# Review of minibinder edits against cytidine deaminase

The target is cytidine deaminase.

Target sequence: MSVEHPSGSGSVPGPSGPVGGPPAEPDDFDFTGSLRLAPGGGGVDWDVLHTQARIAMTKAYVPYSKYPVGAAALLETGSIVSGCNVENASYGLTLCAECTMVGQLQMTGGGRIVAFTCVNGDGEPITPCGRCRQLLHEFSAETMYIRTAEGVTTLQDLLPQAFGPRDLEA

Starting binder: DRLEFYQDLAAEFLATLRRLAARGASEEELTRQKEDANDGMYNYARQHPDSLEKLDRVARTVDREVEAILERVRQ

Folding the sequences together gives this model.
């Protein structure tokens, strides 16, 4: 790879299929077509997901804070989506890494997230903030595993009283 | 430093790519992963022009290692 000028057709997330994830096996899915995960996220290849988050982080636009963040999520379909923060001089318009990741999720066919991690500029896993936890909840499978600096937890443990689509049903 | 970060990311990426290849990922999938990583690594290097020559050398090493992985997948 040359760092002088990458191809203008650069790698854009494409159609379905695992991006950076292992090939899915027929027995990896339950009767609804969703990935089967062991308790504690044991079926997730966290190293692959972490690498995807770090690659996403290198794409960040952070001229103001100099604090890049990359995020990656494994979907119930076996696909991986990712995102990076995109700053704006008007900080109210800044897009967090989780936001741009959800944008890619929807642009590549949608689905629910079963595993998530995000990393800072040092490549260390970080815990999503409260706003981003609520954002992730909208797209969460029944359980979403999150790798943090302190280990693997669940979104449900981090956000036990989350507002969600069911709260809009009268 | 920036060179150390870049070398570490390159090593982690190559290890991940080798694991994906061992699990039967297609050449097309591996090539897509390489192109995506190249875009990110270029964006990082552009933000640190004082290190461009050193980072480019790492990138060329990554390209050579990826080609070796793809060659094994073709066999």
């Amino acid at each position: 790879m040359s760092v002088e000028h990458p191809s203008g057709s650069g790698s854009v997330p494409g159609p379905s299929g695992p991006v950076g994830g292992p090939p899915a096996e027929p027995d990896d899915f339950d009767f609804t077509g969703s990935l089967r995960l062991a308790p504690g996220g044991g079926g997730v290849d966290w190293d692959v997901l972490h690498t995807q988050a770090r690659i996403a982080m290198t794409k960040a636009y952070v001229p103001y804070s100099k604090y890049p963040v990359g995020a990656a999520a494994l979907l119930e379909t076996g696909s991986i989506v990712s995102g990076c923060n995109v700053e704006n001089a008007s900080y109210g318009l800044t897009l967090c890494a989780e936001c741009t990741m959800v944008g890619q999720l929807q642009m590549t066919g949608g689905g629910r997230i079963v595993a998530f991690t995000c990393v800072n500029g040092d490549g260390e896993p970080i815990t999503p903030c409260g706003r981003c936890r609520q954002l992730l909840h909208e797209f969460s499978a029944e359980t979403m595993y999150i790798r943090t600096a302190e280990g693997v937890t669940t979104l449900q443990d981090l956000l036990p009283q989350a507002f969600g689509p069911r709260d809009l049903e009268a | 430093d920036r060179l150390e970060f870049y070398q570490d990311l390159a090593a982690e990426f190559l290890a991940t790519l080798r694991r994906l290849a061992a699990r039967g990922a297609s050449e097309e999938e591996l090539t897509r992963q390489k192109e995506d990583a190249n875009d990110g690594m270029y964006n990082y290097a552009r933000q640190h022009p004082d290190s461009l020559e050193k980072l480019d050398r790492v990138a060329r090493t990554v390209d050579r290692e990826v080609e070796a992985i793809l060659e094994r997948v073709r066999q």

Every structure and binding outcome here is predicted by computation, and none is measured.

## G40P

If the starting binder is edited by G40P, it is predicted to bind less strongly. Neither design can be placed reliably on the target, so there are no contacts to compare. Binder Gly40 lies in helix 2, which proline, lacking a backbone amide hydrogen, probably distorts. The starting design remains the incumbent.

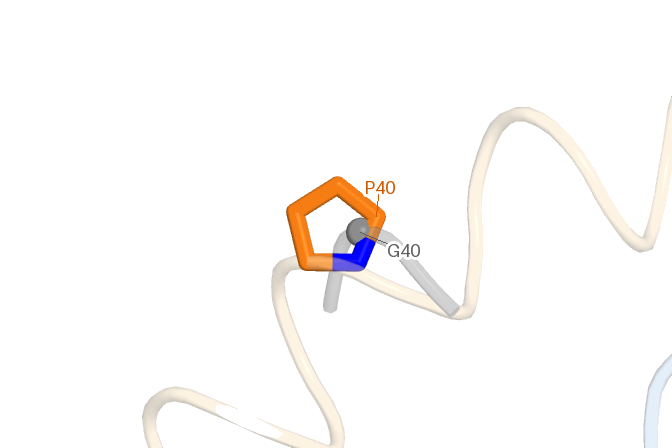
G40P with the old binder laid onto the new pose, the old side chain gray and the new one orange; target residues, otherwise blue, are too distant to appear. Throughout, dashed lines are the polar contacts of just the one model drawn; the text counts only contacts that most of the models share.

## N43D

N43D appears detrimental to predicted binding. It replaces a neutral amide in binder helix 2 with a similarly sized carboxylate, adding negative charge and removing a hydrogen-bond donor. With no dependable pose for either design, the cause stays open, and the edit is dropped.

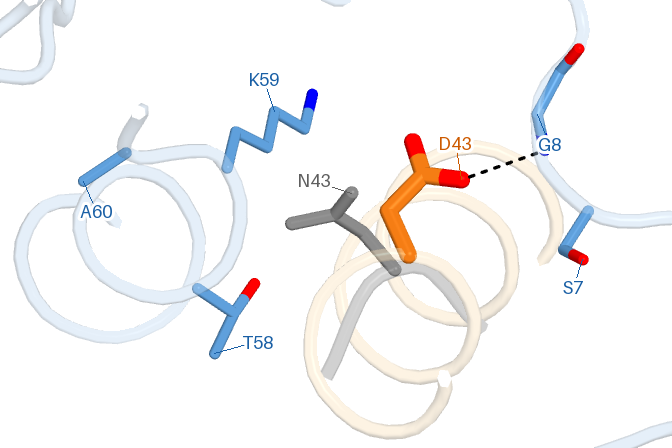
N43D with target Ser7, Gly8, Thr58, Lys59 and Ala60.

## F13T/L20H/A45L

On this prediction, F13T/L20H/A45L would make binding weaker. Binder helix 1 trades two hydrophobic side chains for more polar ones, while helix 2 gains a leucine. The loss of nonpolar surface may matter, but the placement is still uncertain and no edit can be singled out. None is kept.

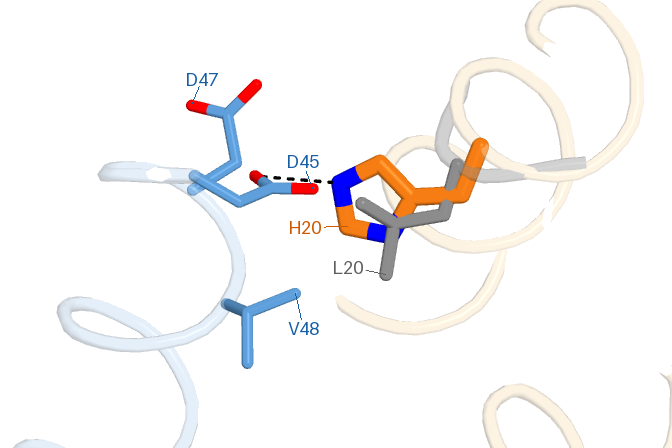
L20H, with the old binder laid onto the new pose, beside target Asp45, Asp47 and Val48.

## D8G/L20D/Y42E

Here D8G/L20D/Y42E is examined, and modelled binding is diminished by it. Glycine and aspartate both tend to destabilize a helix, in this case binder helix 1, and helix 2 exchanges an aromatic ring for an acid. No trustworthy interface emerges to distinguish these effects, and the incumbent stands.

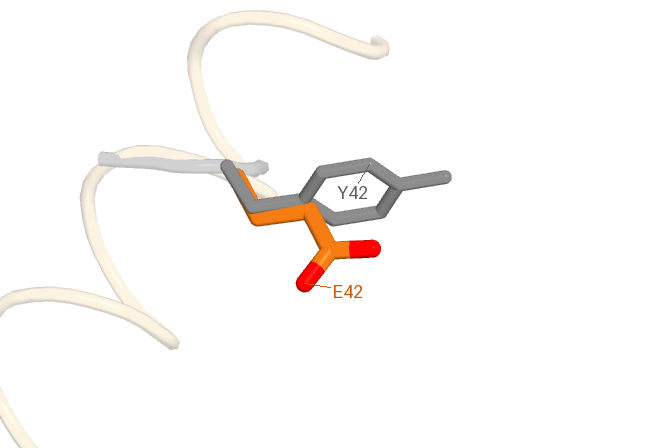
Y42E, with the old binder laid onto the new pose and no target residue near enough to draw.

## D36R/N43R

As for D36R/N43R, this variant is expected to bind more loosely. Both edits put long, positive side chains on binder helix 2, replacing an acid and an amide. The added charge does not give the binder a defined position, so contacts offer no explanation. Both edits are discarded.

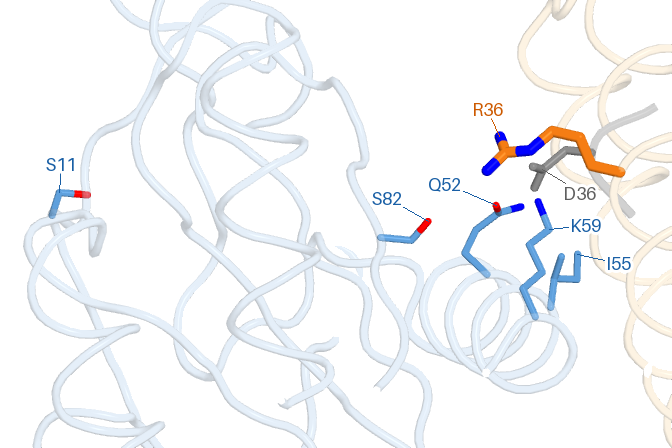
D36R with target Ser11, Gln52, Ile55, Lys59 and Ser82.

## E12L

If the binder is edited by E12L, it is predicted to bind far more strongly. A well-defined pose appears, with binder Leu12 in helix 1 resting against target Thr51. Leucine favors helices and can cover threonine's methyl group, either of which may help the complex settle. Because the starting pose is unresolved, this does not show that glutamate clashes here. E12L becomes the incumbent.

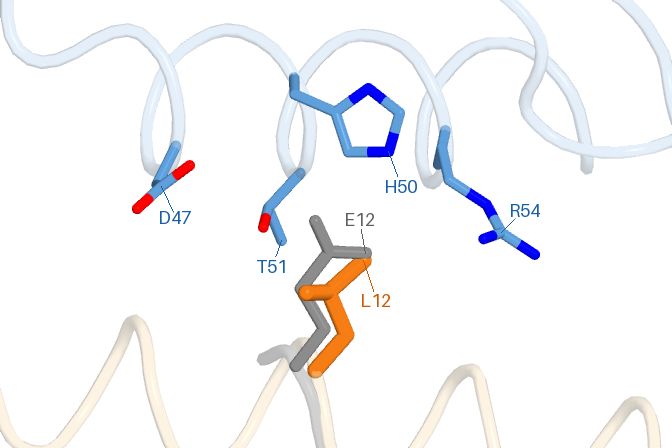
E12L with target Asp47, His50, Thr51 and Arg54.

## L20Q

L20Q appears detrimental to modelled binding. Binder Leu20, late in helix 1, grazes target Gly21 and Pro22, and glutamine makes similarly faint contact with target Gly20 and Gly21.

Elsewhere, binder Thr16 comes to lie against target Asp47 but loses its hydrogen bond to target Thr51, and binder Gln33 loses its bond to target Gln52. These indirect losses may cost more than the local change. Leu20 stays in the binder.

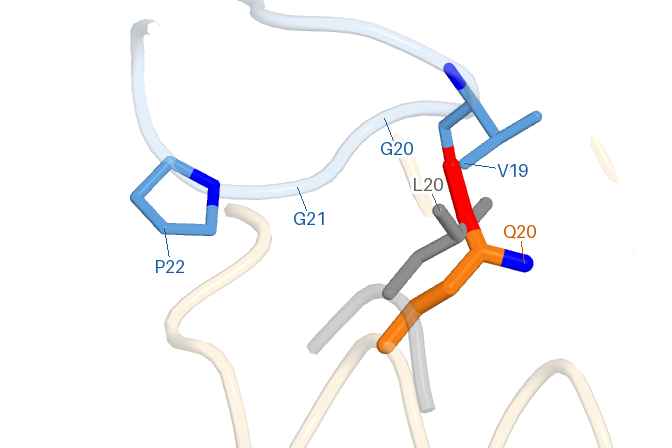
L20Q with target Val19, Gly20, Gly21 and Pro22.

## F13S/G24I

On this prediction, F13S/G24I would make binding much weaker. In the incumbent, Phe13 of helix 1 leans on target Ile55, and binder Gly24, in the following loop, just brushes target Pro23. The variant has no reliable pose.

Serine cannot replace the ring's hydrophobic bulk, and branched isoleucine may not fit a turn built around glycine. Either could be responsible, and neither is carried forward.

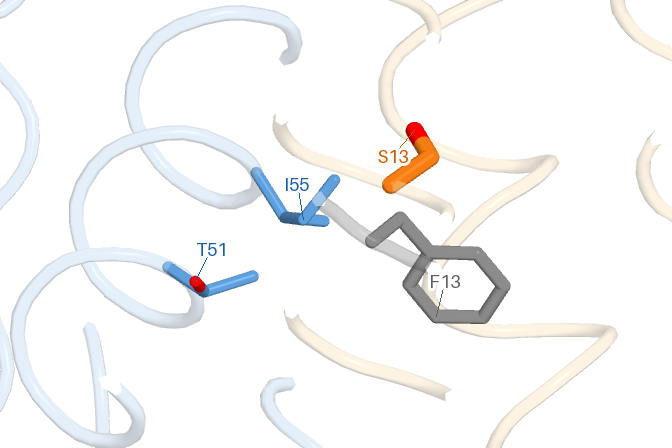
F13S, with the variant laid onto the earlier design's pose, beside target Thr51 and Ile55.

## R23V/R32L

Here R23V/R32L is examined, and predicted binding is diminished. Binder Arg23, at the end of helix 1, forms a salt bridge with target Asp45. Valine keeps no lasting contact, and the binder shifts. Position 32 in binder helix 2 has no consistent target partner as either arginine or leucine.

The lost charge pair is the likelier cause, though the edits are not tested separately. The incumbent keeps both arginines.

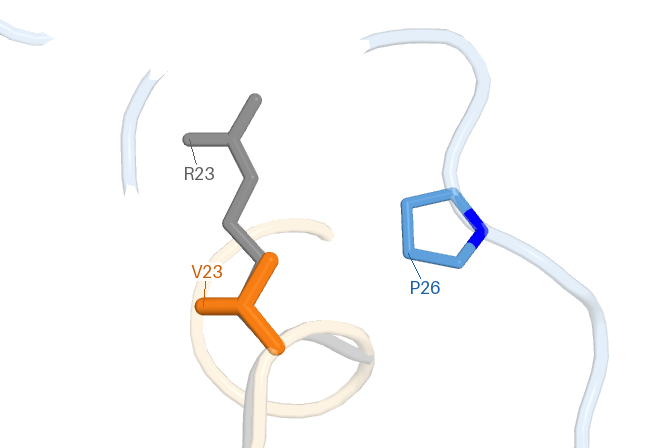
R23V, with the old binder laid onto the new pose, beside target Pro26.

## A37F

With A37F, the binder is expected to hold the target more loosely. Binder Ala37 in helix 2 sits against target Ile55. Phenylalanine meets the same residue, but the pose moves and the hydrogen bond from binder Gln33 to target Gln52 disappears. The ring seems too large for a space that a methyl group already fills, and alanine is retained.

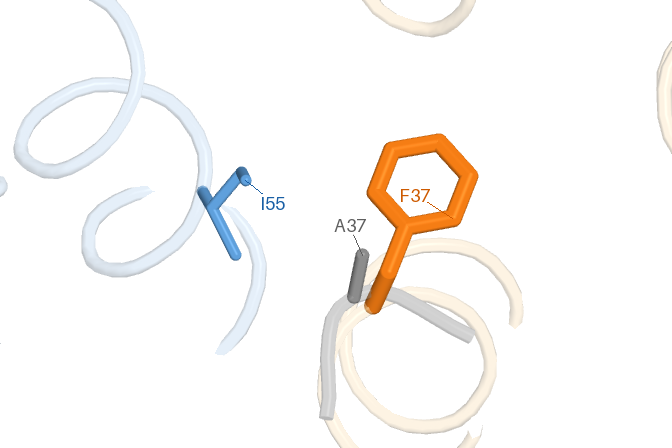
A37F with target Ile55.

## L12E/E28A/A45Q

If the incumbent is edited by L12E/E28A/A45Q, it is predicted to bind far less strongly, and its placement becomes uncertain. Of the binder residues replaced, only Leu12 regularly touches the target, at Thr51; Glu28 and Ala45 in binder helix 2 do not. Undoing E12L is a plausible cause, but this variant cannot separate it from its companions. The incumbent is unchanged.

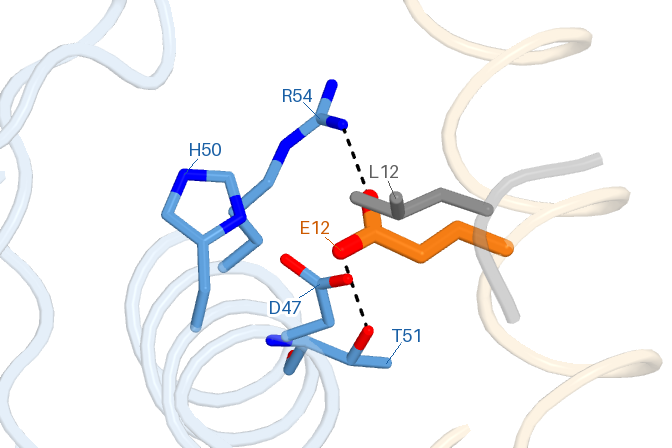
L12E with target Asp47, His50, Thr51 and Arg54.

## N43D/Q47I

N43D/Q47I appears severely detrimental to predicted binding. In the incumbent's helix 2, Asn43 hydrogen-bonds to the backbone of target Thr58 and Lys59 and lies against that lysine, while binder Gln47 bonds to the backbone of target Ala60. The variant loses its defined pose.

Side-chain amides can donate hydrogen bonds to backbone carbonyls, which neither charged aspartate nor isoleucine can do. That would also fit the earlier result for N43D alone, though each edit's share here is unknown. Both amides stay.

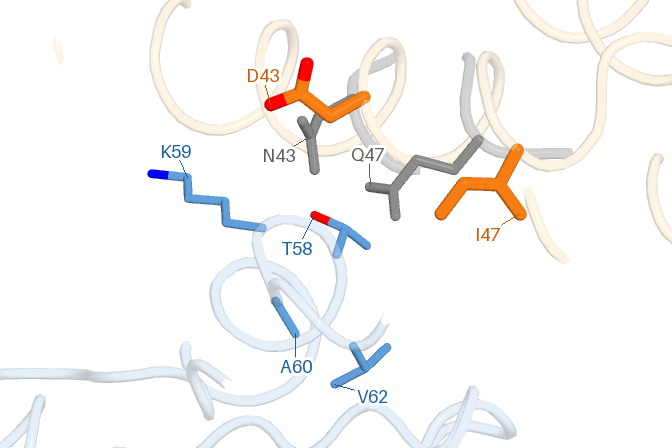
N43D/Q47I with target Thr58, Lys59, Ala60 and Val62.

## L12E/A45Q/A68R

On this prediction, L12E/A45Q/A68R would make binding stronger. Where binder Leu12 only rests on target Thr51, Glu12 keeps that contact, hydrogen-bonds to target His50 and Thr51, including the latter's backbone, and forms a salt bridge with target Arg54. Binder Asp8 now pairs with that arginine too. Binder positions 45 in helix 2 and 68 in helix 3 have no persistent target contact before or after.

Glutamate looks well suited to this polar patch, yet it is also present in the starting design and in L12E/E28A/A45Q, neither of which docks convincingly. The latter differs from this variant only at positions 28 and 68, so the value of glutamate seems to depend on the rest of the binder in a way the contacts do not explain. All three edits pass into the new incumbent.

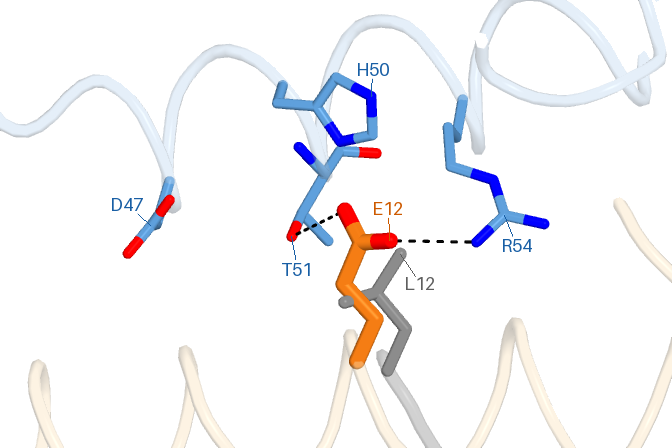
L12E beside target Asp47, His50, Thr51 and Arg54.

## E4P/T61E

Here E4P/T61E is examined, and computed binding is diminished by it. Neither binder position, 4 in helix 1 or 61 in helix 3, engages the target consistently in either design, but the pose changes. Binder Arg2 gains a hydrogen bond to the backbone of target Gly121 and a salt bridge with target Asp122, and binder Phe5 meets target Thr58.

In exchange, binder Glu12 loses its bond to target His50, along with its backbone bond and close packing at target Thr51. Proline may disturb the start of helix 1 and so loosen this central attachment, although T61E could contribute. Neither edit is kept.

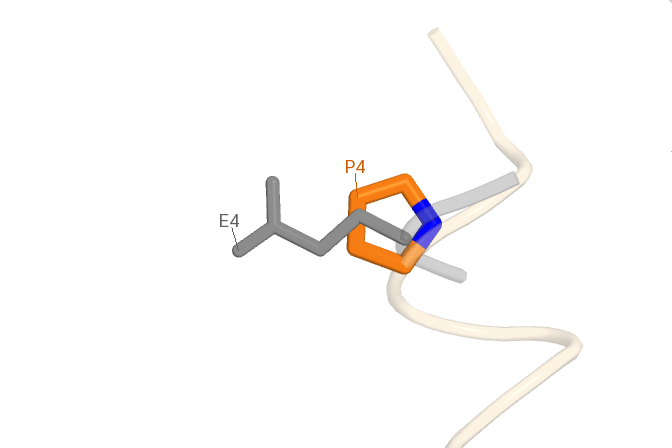
E4P, with no target residue close enough to draw.

## E28A/K34R

As for E28A/K34R, this variant is predicted to bind more tightly. Both positions lie in binder helix 2, without sustained target contact in either design. The binder repositions: its Phe13 leaves target Thr51 and Ile55, and its Tyr44 leaves target Met57.

These losses do not explain the gain. Helix stability or overall charge may be involved, but E28A also occurs in an earlier, much poorer variant, and neither edit is isolated. The pair is carried forward into the new incumbent.

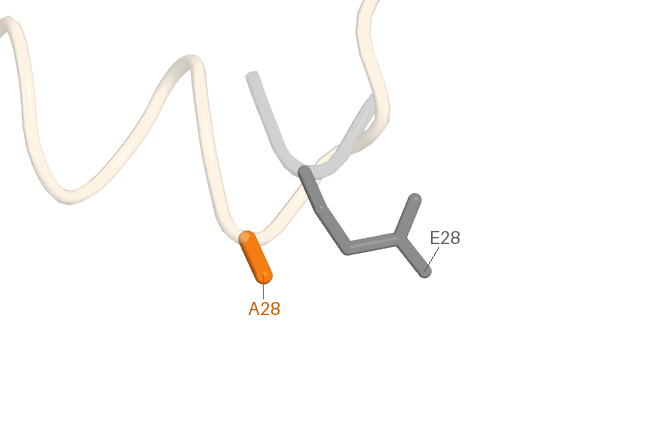
E28A, with no target residue within drawing range.

## Q7R

If the incumbent is edited by Q7R, it is predicted to bind far less strongly. Binder Gln7 in helix 1 has no regular target partner, yet with arginine there the complex is no longer reliably placed. A positive charge beside binder Asp8 might compete with target Arg54, but the contacts do not establish this. Glutamine is retained.

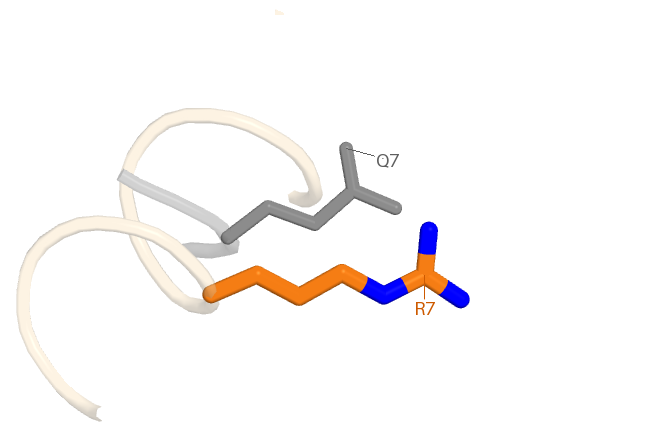
Q7R, with no target residue near enough to show.

## The final design: E28A/K34R/A45Q/A68R

The best design overall is the incumbent produced by E28A/K34R: DRLEFYQDLAAEFLATLRRLAARGASEAELTRQREDANDGMYNYQRQHPDSLEKLDRVARTVDREVERILERVRQ

It is predicted to bind far more strongly than the start, with a well-defined interface. E12L has been reversed, leaving E28A/K34R/A45Q/A68R as the net change. None of these residues makes lasting target contact, so their joint benefit is presumably indirect.

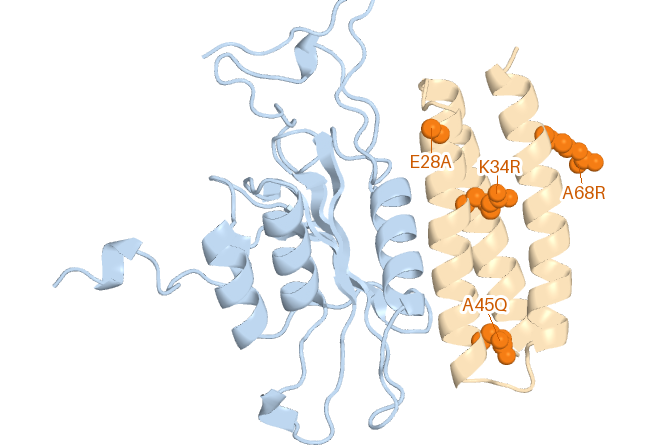
The final complex, with the target pale blue, the binder pale orange and side chains that differ from the start as orange spheres.

## What this target wants from a binder

The predictions favor two binder helices laid along the target's helical stretch from Asp47 to Lys59. On helix 1, acids at binder positions 8 and 12 pair with target Arg54, and binder Glu12 and Thr16 hydrogen-bond to target Thr51, with the glutamate also reaching target His50. Leucine is an alternative at position 12 and does much better in the starting background. Binder Arg19 and Arg23 supply positive charge for target Asp45. Nonpolar binder Phe5, Leu9 and Leu20 cover target Met57, Arg54 and Gly20, respectively.

On helix 2, the models favor an amide at binder position 33 for target Gln52 and an acid at 36 for target Lys59. Small residues suit the close approach, with binder Ala37 against target Ile55 and the backbone of binder Gly40 bonded to target Thr58. Binder Tyr44 rests on that threonine and bonds to it backbone to backbone, while the amides of binder Asn43 and Gln47 hold the target backbone from Thr58 to Ala60.

Among single binder edits, the predictions disfavor arginine at 7, glutamine at 20, an aromatic ring at 37, proline at 40 and aspartate at 43. Combined edits argue more tentatively against removing binder Phe13, Arg23 or Gln47, or putting proline early in helix 1. Positions without direct contact also deserve care, since edits there move predicted binding in both directions.